The target was an archaeal CRM domain-containing protein.

Target sequence: MLQQKEIQLGKKGITPEFIKDIENRLEKHRNITLKVGVLKSIRPEGKADVKKYADELVEKLGEKYTVKTLGFSIFLRKWRKARVPKE

Starting nanobody, numbered sequentially along the chain: QVQLVESGGGMVQPGGSLRLSCAASGFTSSAYYDSWVRRAPGKGPEWVSVINYSGSSTSYADSVEGRFTISRDNAKNTLYLQMNSLKPEDTALYYCARRSLYWDEPPNIYWGQGTQVTVSS

Here is the predicted structure of the unmutated complex.
Amino acid sequence: MLQQKEIQLGKKGITPEFIKDIENRLEKHRNITLKVGVLKSIRPEGKADVKKYADELVEKLGEKYTVKTLGFSIFLRKWRKARVPKE
Amino acid sequence: QVQLVESGGGMVQPGGSLRLSCAASGFTSSAYYDSWVRRAPGKGPEWVSVINYSGSSTSYADSVEGRFTISRDNAKNTLYLQMNSLKPEDTALYYCARRSLYWDEPPNIYWGQGTQVTVSS
């Protein structure tokens, strides 16, 4: 199994095609973390822009996805189970 | 300090309606999903419904779809559950829960204290 996959978020932004690509990769490789590199040209405010992109990604991906930011990269995972906490 | 407070529970006859509210305070992020979860007597927790921050994405458990509607008012920091056509099996303690979508921000889930809904004739 690949330990990590990486894609780039560029000037085209978060398009429906970009979201679909993320969905397909995380469905195909259900045990991985997907790394999204944010190109310098679209983050003039640095990490603040990266966090805005991360928020937008998970908003568009849906409840089964989770996120982390580190540096200028966004890391995405897909949850395996329902989001109901166990007693 | 963050807080979730449910209200609007009570006793109602079968076929009746109730509207639950969940007031949120102290949260500074918008990357979360809010849920209603219920716990019936003698049973474990059951997911009821979930909504994203913008309100654009909602989903429901099969047992309540068509009868319950989740919504939110971000100006009031309040989550709602409109419950119609209530049945005795809807009797439970209803909790709102807020789940951060950032997996490195513990705790990842915040819970309210619950509000009791009792449906009996």

All structures and binding outcomes described here were computed rather than measured.

## Trial 1

Tyr33Asn with Leu101Glu was predicted to be highly unfavorable for binding. In the binder, Tyr33 of CDR1 had rested on target Gly62 and Glu63, and Leu101 of CDR3 on the target's helical Val58. The variant could not be placed reliably, perhaps because polar groups had replaced nonpolar surfaces near acidic target residues. The starting design remained the parent sequence.

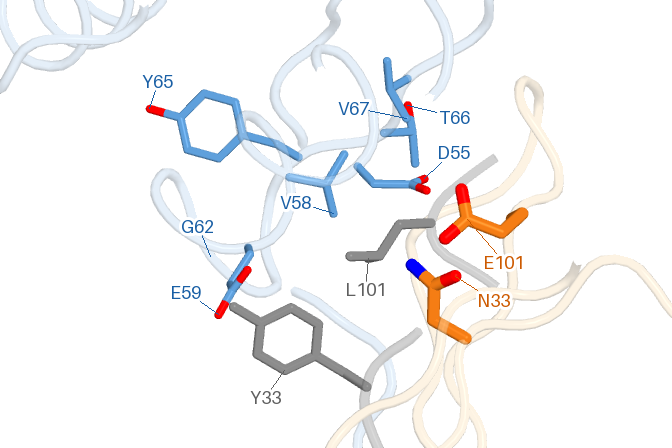
Leu101Glu and Tyr33Asn near target Val58, Gly62 and Val67, with old side chains gray, new ones orange and target residues blue. These views use one predicted model apiece and draw its polar contacts as dashes; the text follows the consensus of the predictions, so the two can differ.

## Trial 2

In predicted binding, the variant carrying Ser54Asn and Trp103Gln was severely impaired. Ser54 in CDR2 had hydrogen-bonded to target Glu59, while Trp103 in CDR3 had covered the target's strand residues Thr66 to Lys68 and Phe75 to Arg77. No dependable complex emerged. Glutamine probably could not replace the broad indole ring, although neither edit was isolated.

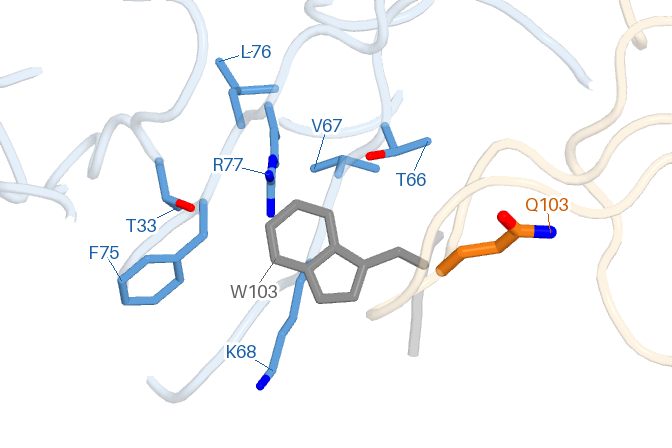
Trp103Gln beside target Thr66, Lys68, Phe75 and Arg77.

## Trial 3

Ala31Val and Ser57Lys stabilized the modelled complex. In CDR1, Ala31 had only grazed target Asp55 and Val58, whereas valine settled against Asp55. In CDR2, Ser57 had lacked a lasting contact, whereas lysine reached target Lys60 and Gly62. The larger side chains plausibly closed gaps along the helix, and both edits entered the parent sequence.

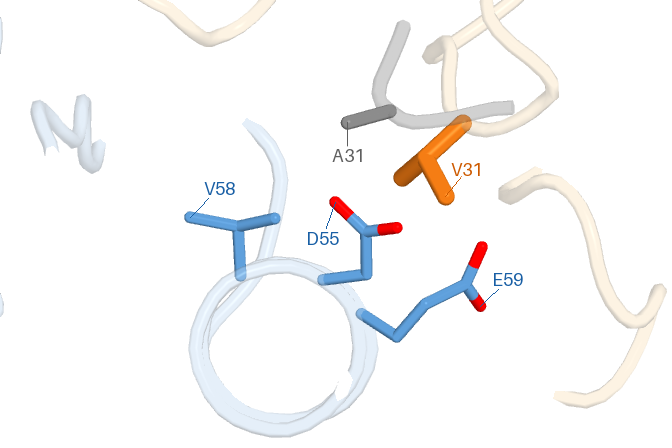
Ala31Val with target Asp55, Val58 and Glu59.

## Trial 4

Tyr53Gly with Leu101Val left predicted binding about the same. Binder position 53, in CDR2, bonded to target Glu59 through its backbone, which glycine preserved. Val101 lost leucine's contact with target Trp79 but kept Val58 and the backbone hydrogen bonds to Thr66 and Val67. Neither position seemed to need bulk, but the edits were not adopted.

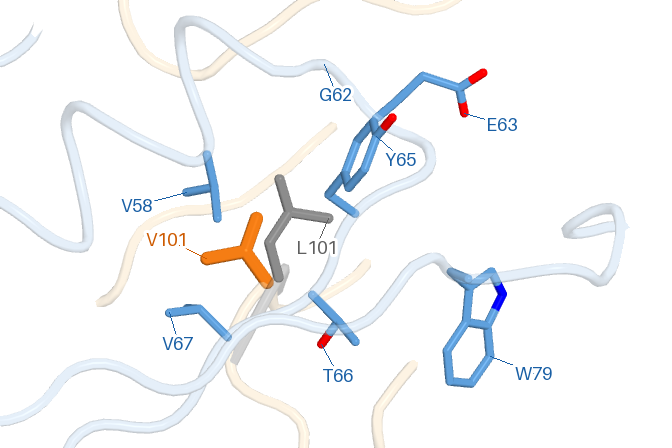
Leu101Val among target Val58, Thr66, Val67 and Trp79.

## Trial 5

With Tyr33Asn and Tyr102Glu, the binder was expected to hold the target far less tightly. Tyr33 had hydrogen-bonded to the target backbone at Val58, Glu59 and Gly62. Tyr102, in CDR3, had lain against target Lys51, Ala54 and Val67 and bonded to Asp55. The variant had no credible placement, possibly reflecting the loss of both rings and repulsion from Asp55.

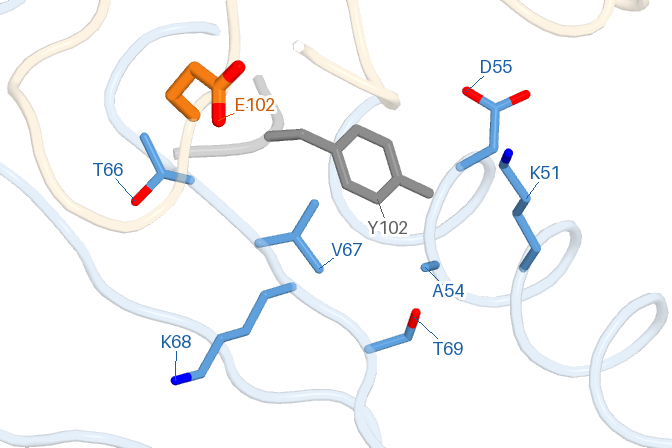
Tyr102Glu near target Lys51, Ala54, Asp55 and Val67.

## Trial 6

Ser30Asp with Tyr33Phe was computed to be favorable for binding. Phe33 gave up tyrosine's hydrogen bonds but extended its packing from target Gly62 and Glu63 to Val58 and Glu59, suggesting that the ring mattered more than the hydroxyl. Also in CDR1, Ser30 had brushed target Asp55, while Asp30 found no stable partner here. Both edits were carried forward.

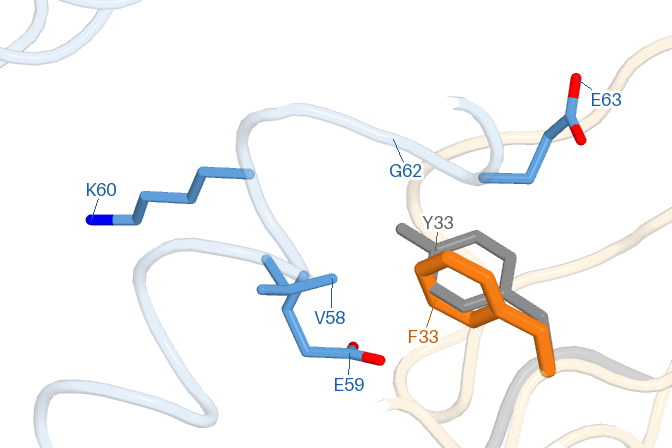
Tyr33Phe with target Val58, Glu59, Gly62 and Glu63.

## Trial 7

The variant carrying Arg99Lys and Tyr102Asp was greatly impaired in modelled binding. Arg99 in CDR3 had bonded to the backbone of target Glu63 and leaned on Trp79, and Tyr102 had bonded to target Asp55. No trustworthy arrangement was found. Lysine kept the charge but lacked arginine's flat guanidinium group, and aspartate may have been repelled by Asp55.

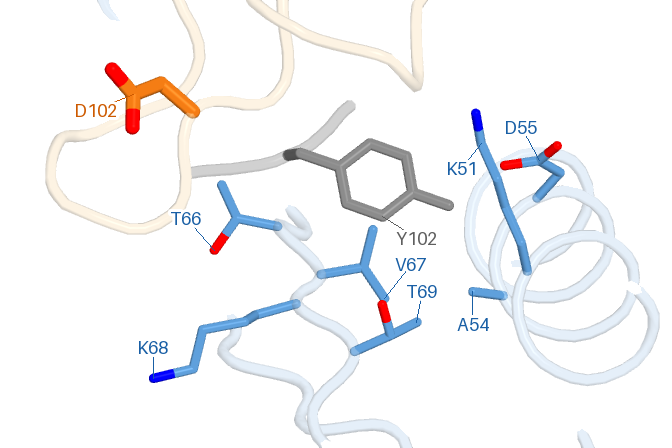
Tyr102Asp beside target Ala54, Asp55 and Val67.

## Trial 8

Tyr102Ala and Trp103Gln strongly destabilized the predicted complex. Together, these binder aromatics had spanned the target from Ala54 and Asp55 on the helix to Phe75 and Arg77 on the strands. Without them the binder's position was uncertain, consistent with the loss of a central anchor.

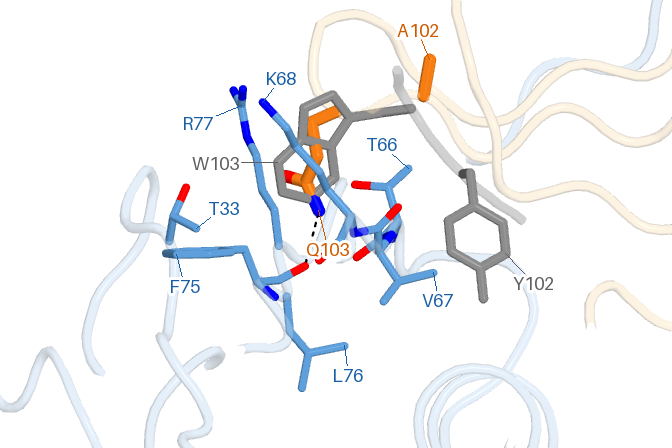
Trp103Gln and Tyr102Ala with target Val67, Lys68, Phe75 and Arg77.

## Trial 9

Asn52Arg with Leu101Trp sharply weakened predicted binding. Asn52 in CDR2 had hydrogen-bonded to both the side chain and backbone of target Glu59, and Leu101 had fitted against target Asp55 and Val58. No convincing complex was obtained. Either replacement may have been too large for its site.

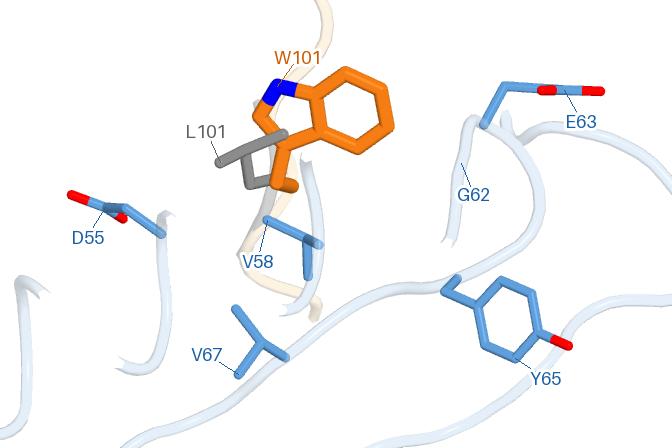
Leu101Trp near target Asp55, Val58 and Val67.

## Trial 10

With Arg99Tyr and Trp103Glu, the binder was expected to bind less tightly. Tyr99 only skimmed target Glu63, losing arginine's hydrogen bond and its contact with Trp79. Glu103 kept the backbone pairing with target Val67 and formed a salt bridge to Arg83, but lost Lys68 and Phe75 to Arg77, and the binder shifted. The new charge pair apparently did not repay these losses.

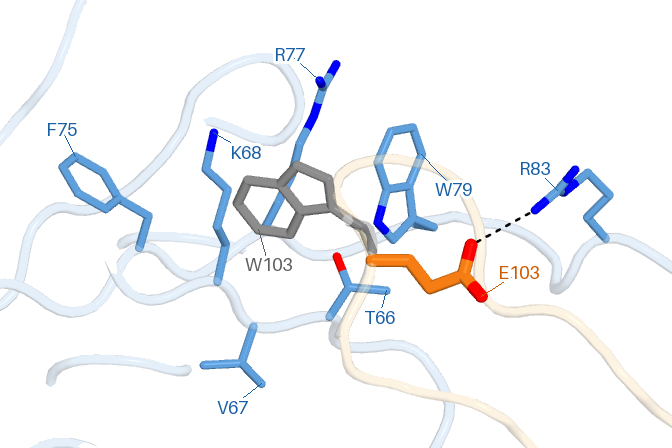
Trp103Glu with target Thr66, Val67, Phe75 and Arg83.

## Trial 11

Lys57Tyr with Tyr102Ala was predicted to be very unfavorable. Binder Lys57 had stretched along target Lys60, Leu61 and Gly62, and Tyr102 had joined target Ala54 and Asp55 to Val67. The new contacts could not be established, but alanine was probably too short to bridge helix and strand.

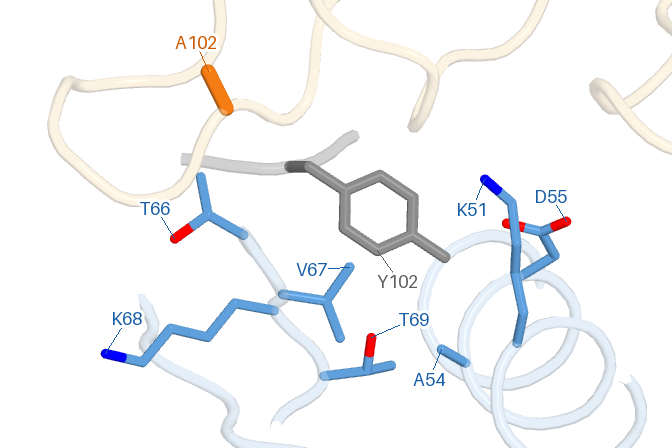
Tyr102Ala near target Ala54, Asp55 and Val67.

## Trial 12

Computed binding was heavily impaired in the variant carrying Ser59Glu and Tyr102Leu. The binder's Ser59, in CDR2, had made only glancing contact with target Arg83, so losing Tyr102 seemed the likelier cause. Although no reliable geometry emerged, leucine could supply neither a ring nor a hydroxyl for target Asp55.

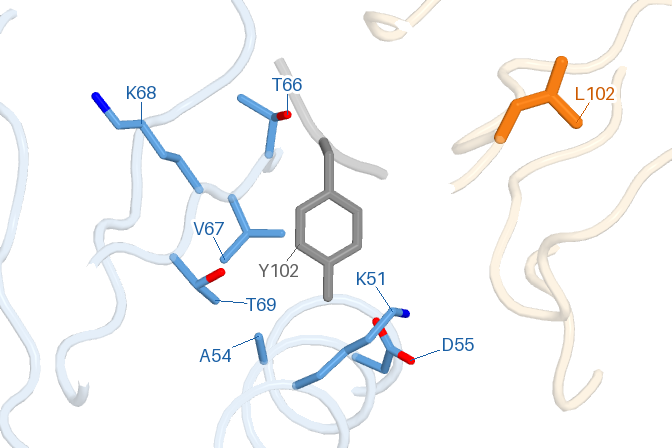
Tyr102Leu laid onto the earlier design's pose, with target Ala54, Asp55 and Val67.

## Trial 13

Tyr53Phe and Leu101Ala stabilized the modelled complex. Phe53 retained the backbone hydrogen bond to target Glu59. Ala101 lost leucine's contact with target Asp55 but still met Val58 and bonded to Thr66 and Val67. These contacts did not explain the gain. Both edits joined the parent sequence.

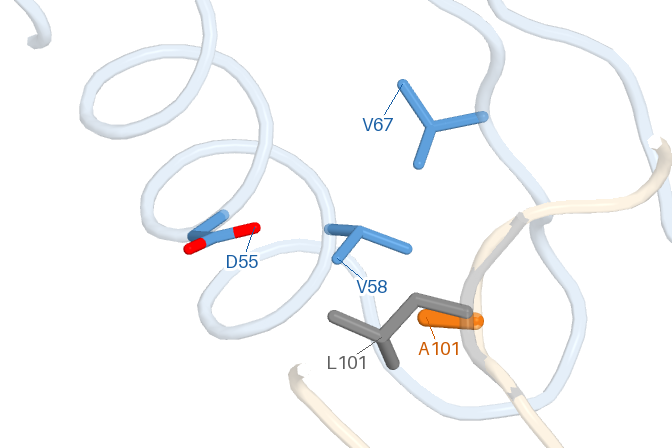
Leu101Ala with target Asp55, Val58 and Val67.

## Trial 14

Phe33His with Phe53Lys weakened predicted binding. Lys53 preserved the backbone bond to target Glu59, but His33 touched only target Glu63, releasing Val58 and Gly62. Binder Arg99 also lost its bond to Glu63, although binder Ser59 gained one. The smaller, more polar ring probably covered the end of the helix less well.

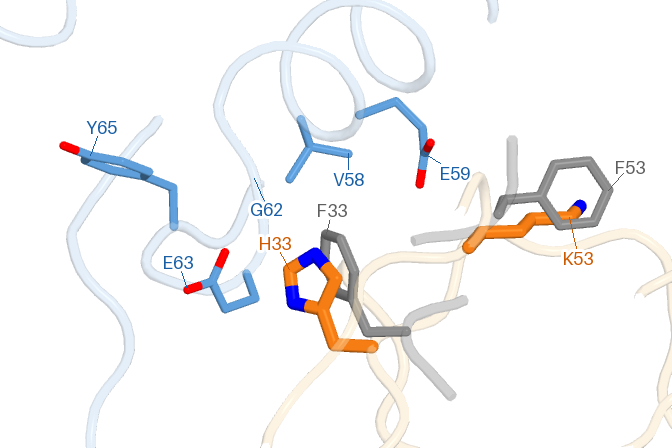
Phe33His and Phe53Lys beside target Val58, Glu59, Gly62 and Glu63.

## Trial 15

With Lys57Leu and Tyr102Leu, the binder was expected to bind much more weakly. Leu57 kept target Lys60 but not Leu61 or Gly62. Leu102 lost target Ala54 and the hydrogen bond to Asp55, and scarcely reached Thr66 and Val67. A new salt bridge from binder Glu105 to target Arg77 evidently did not compensate.

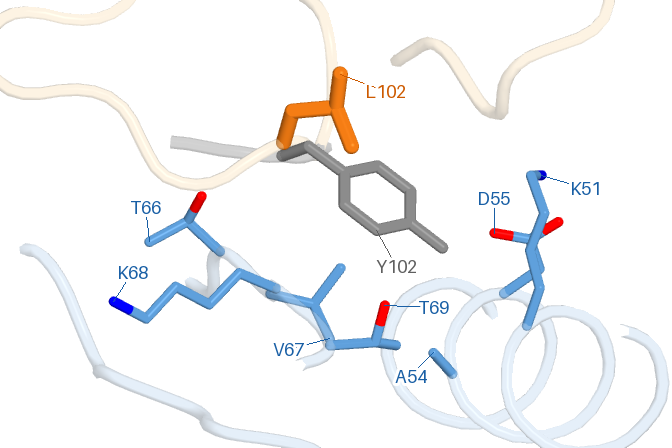
Tyr102Leu among target Ala54, Asp55, Thr66 and Val67.

## Trial 16

Lys57Ser with Ala101Val was computed to be unfavorable. Serine relinquished the packing along target Lys60 to Gly62, whereas Val101 reproduced alanine's contacts. This pointed to the lost lysine, although a cost from extra bulk at binder position 101 could not be excluded.

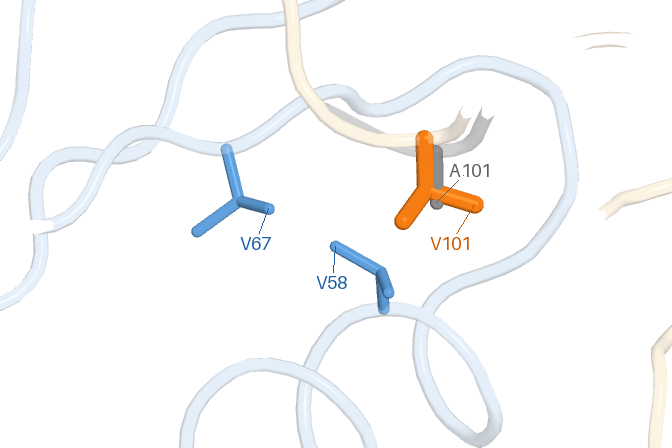
Ala101Val with target Val58 and Val67.

## Trial 17

The variant carrying Asp30Tyr and Arg99Ile was impaired in predicted binding. In the parent sequence, Asp30 now formed a salt bridge with target Lys51, and Arg99 engaged target Glu63 and Trp79. Neither replacement maintained contact with the target, so either loss could have contributed.

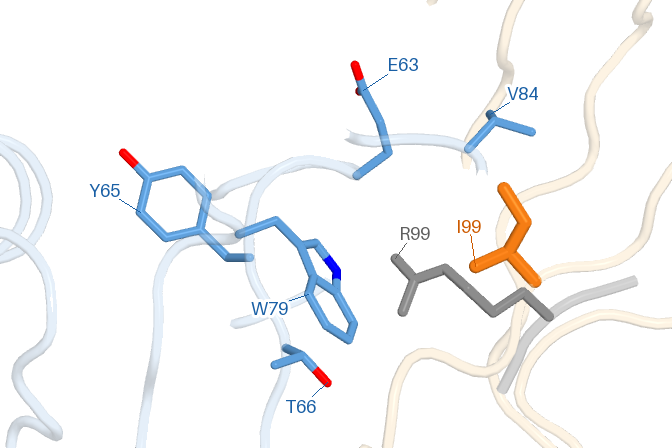
Arg99Ile near target Glu63 and Trp79.

## Trial 18

Ser54Thr and Tyr102Leu greatly destabilized the modelled complex. Thr54 conserved serine's hydrogen bonds to target Glu59, while Leu102 again lost target Ala54 and Asp55. Leucine here had fared badly with every accompanying edit, which implicated removal of the tyrosine.

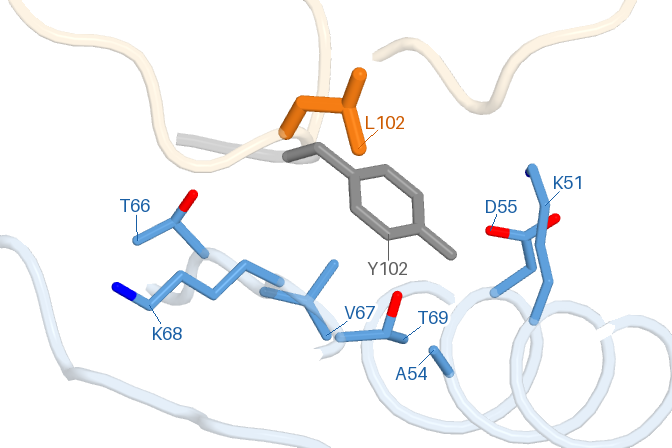
Tyr102Leu beside target Ala54, Asp55 and Val67.

## The resulting design

The best design came from trial 13 and was predicted to bind far better than the start. It carried Ser30Asp, Ala31Val, Tyr33Phe, Tyr53Phe, Ser57Lys and Leu101Ala.

Final sequence: QVQLVESGGGMVQPGGSLRLSCAASGFTSDVYFDSWVRRAPGKGPEWVSVINFSGSKTSYADSVEGRFTISRDNAKNTLYLQMNSLKPEDTALYYCARRSAYWDEPPNIYWGQGTQVTVSS

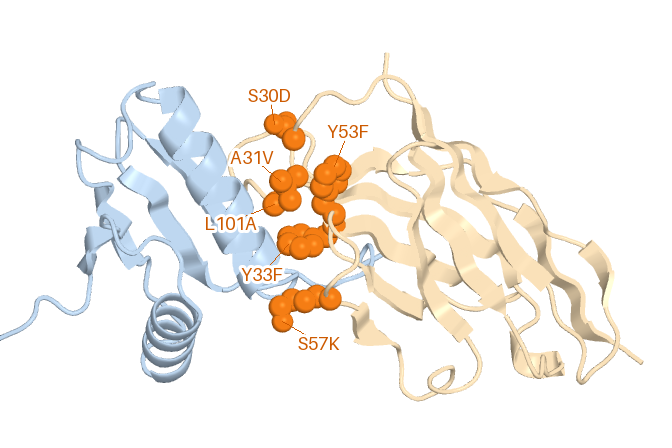
The final complex, with the target pale blue, the binder pale orange and side chains differing from the start as orange spheres.

The predictions favored a binder anchored by CDR3, with Tyr102 bridging target Asp55 and Val67, Trp103 covering the strands, and Arg99 reaching target Glu63 and Trp79. Binder position 101 bonded through its backbone and suited a small nonpolar side chain. Along the target helix, they favored the binder's Phe33 and Val31 for packing, a long Lys57, an acidic Asp30 near target Lys51, and compact polar residues at 52 and 54 for target Glu59.

Because edits came in pairs, these individual preferences remained inferences. The predictions argued most consistently against replacing Tyr102 or Trp103, and also against replacing Arg99 or Lys57, putting asparagine or histidine at 33, or putting glutamate or tryptophan at 101.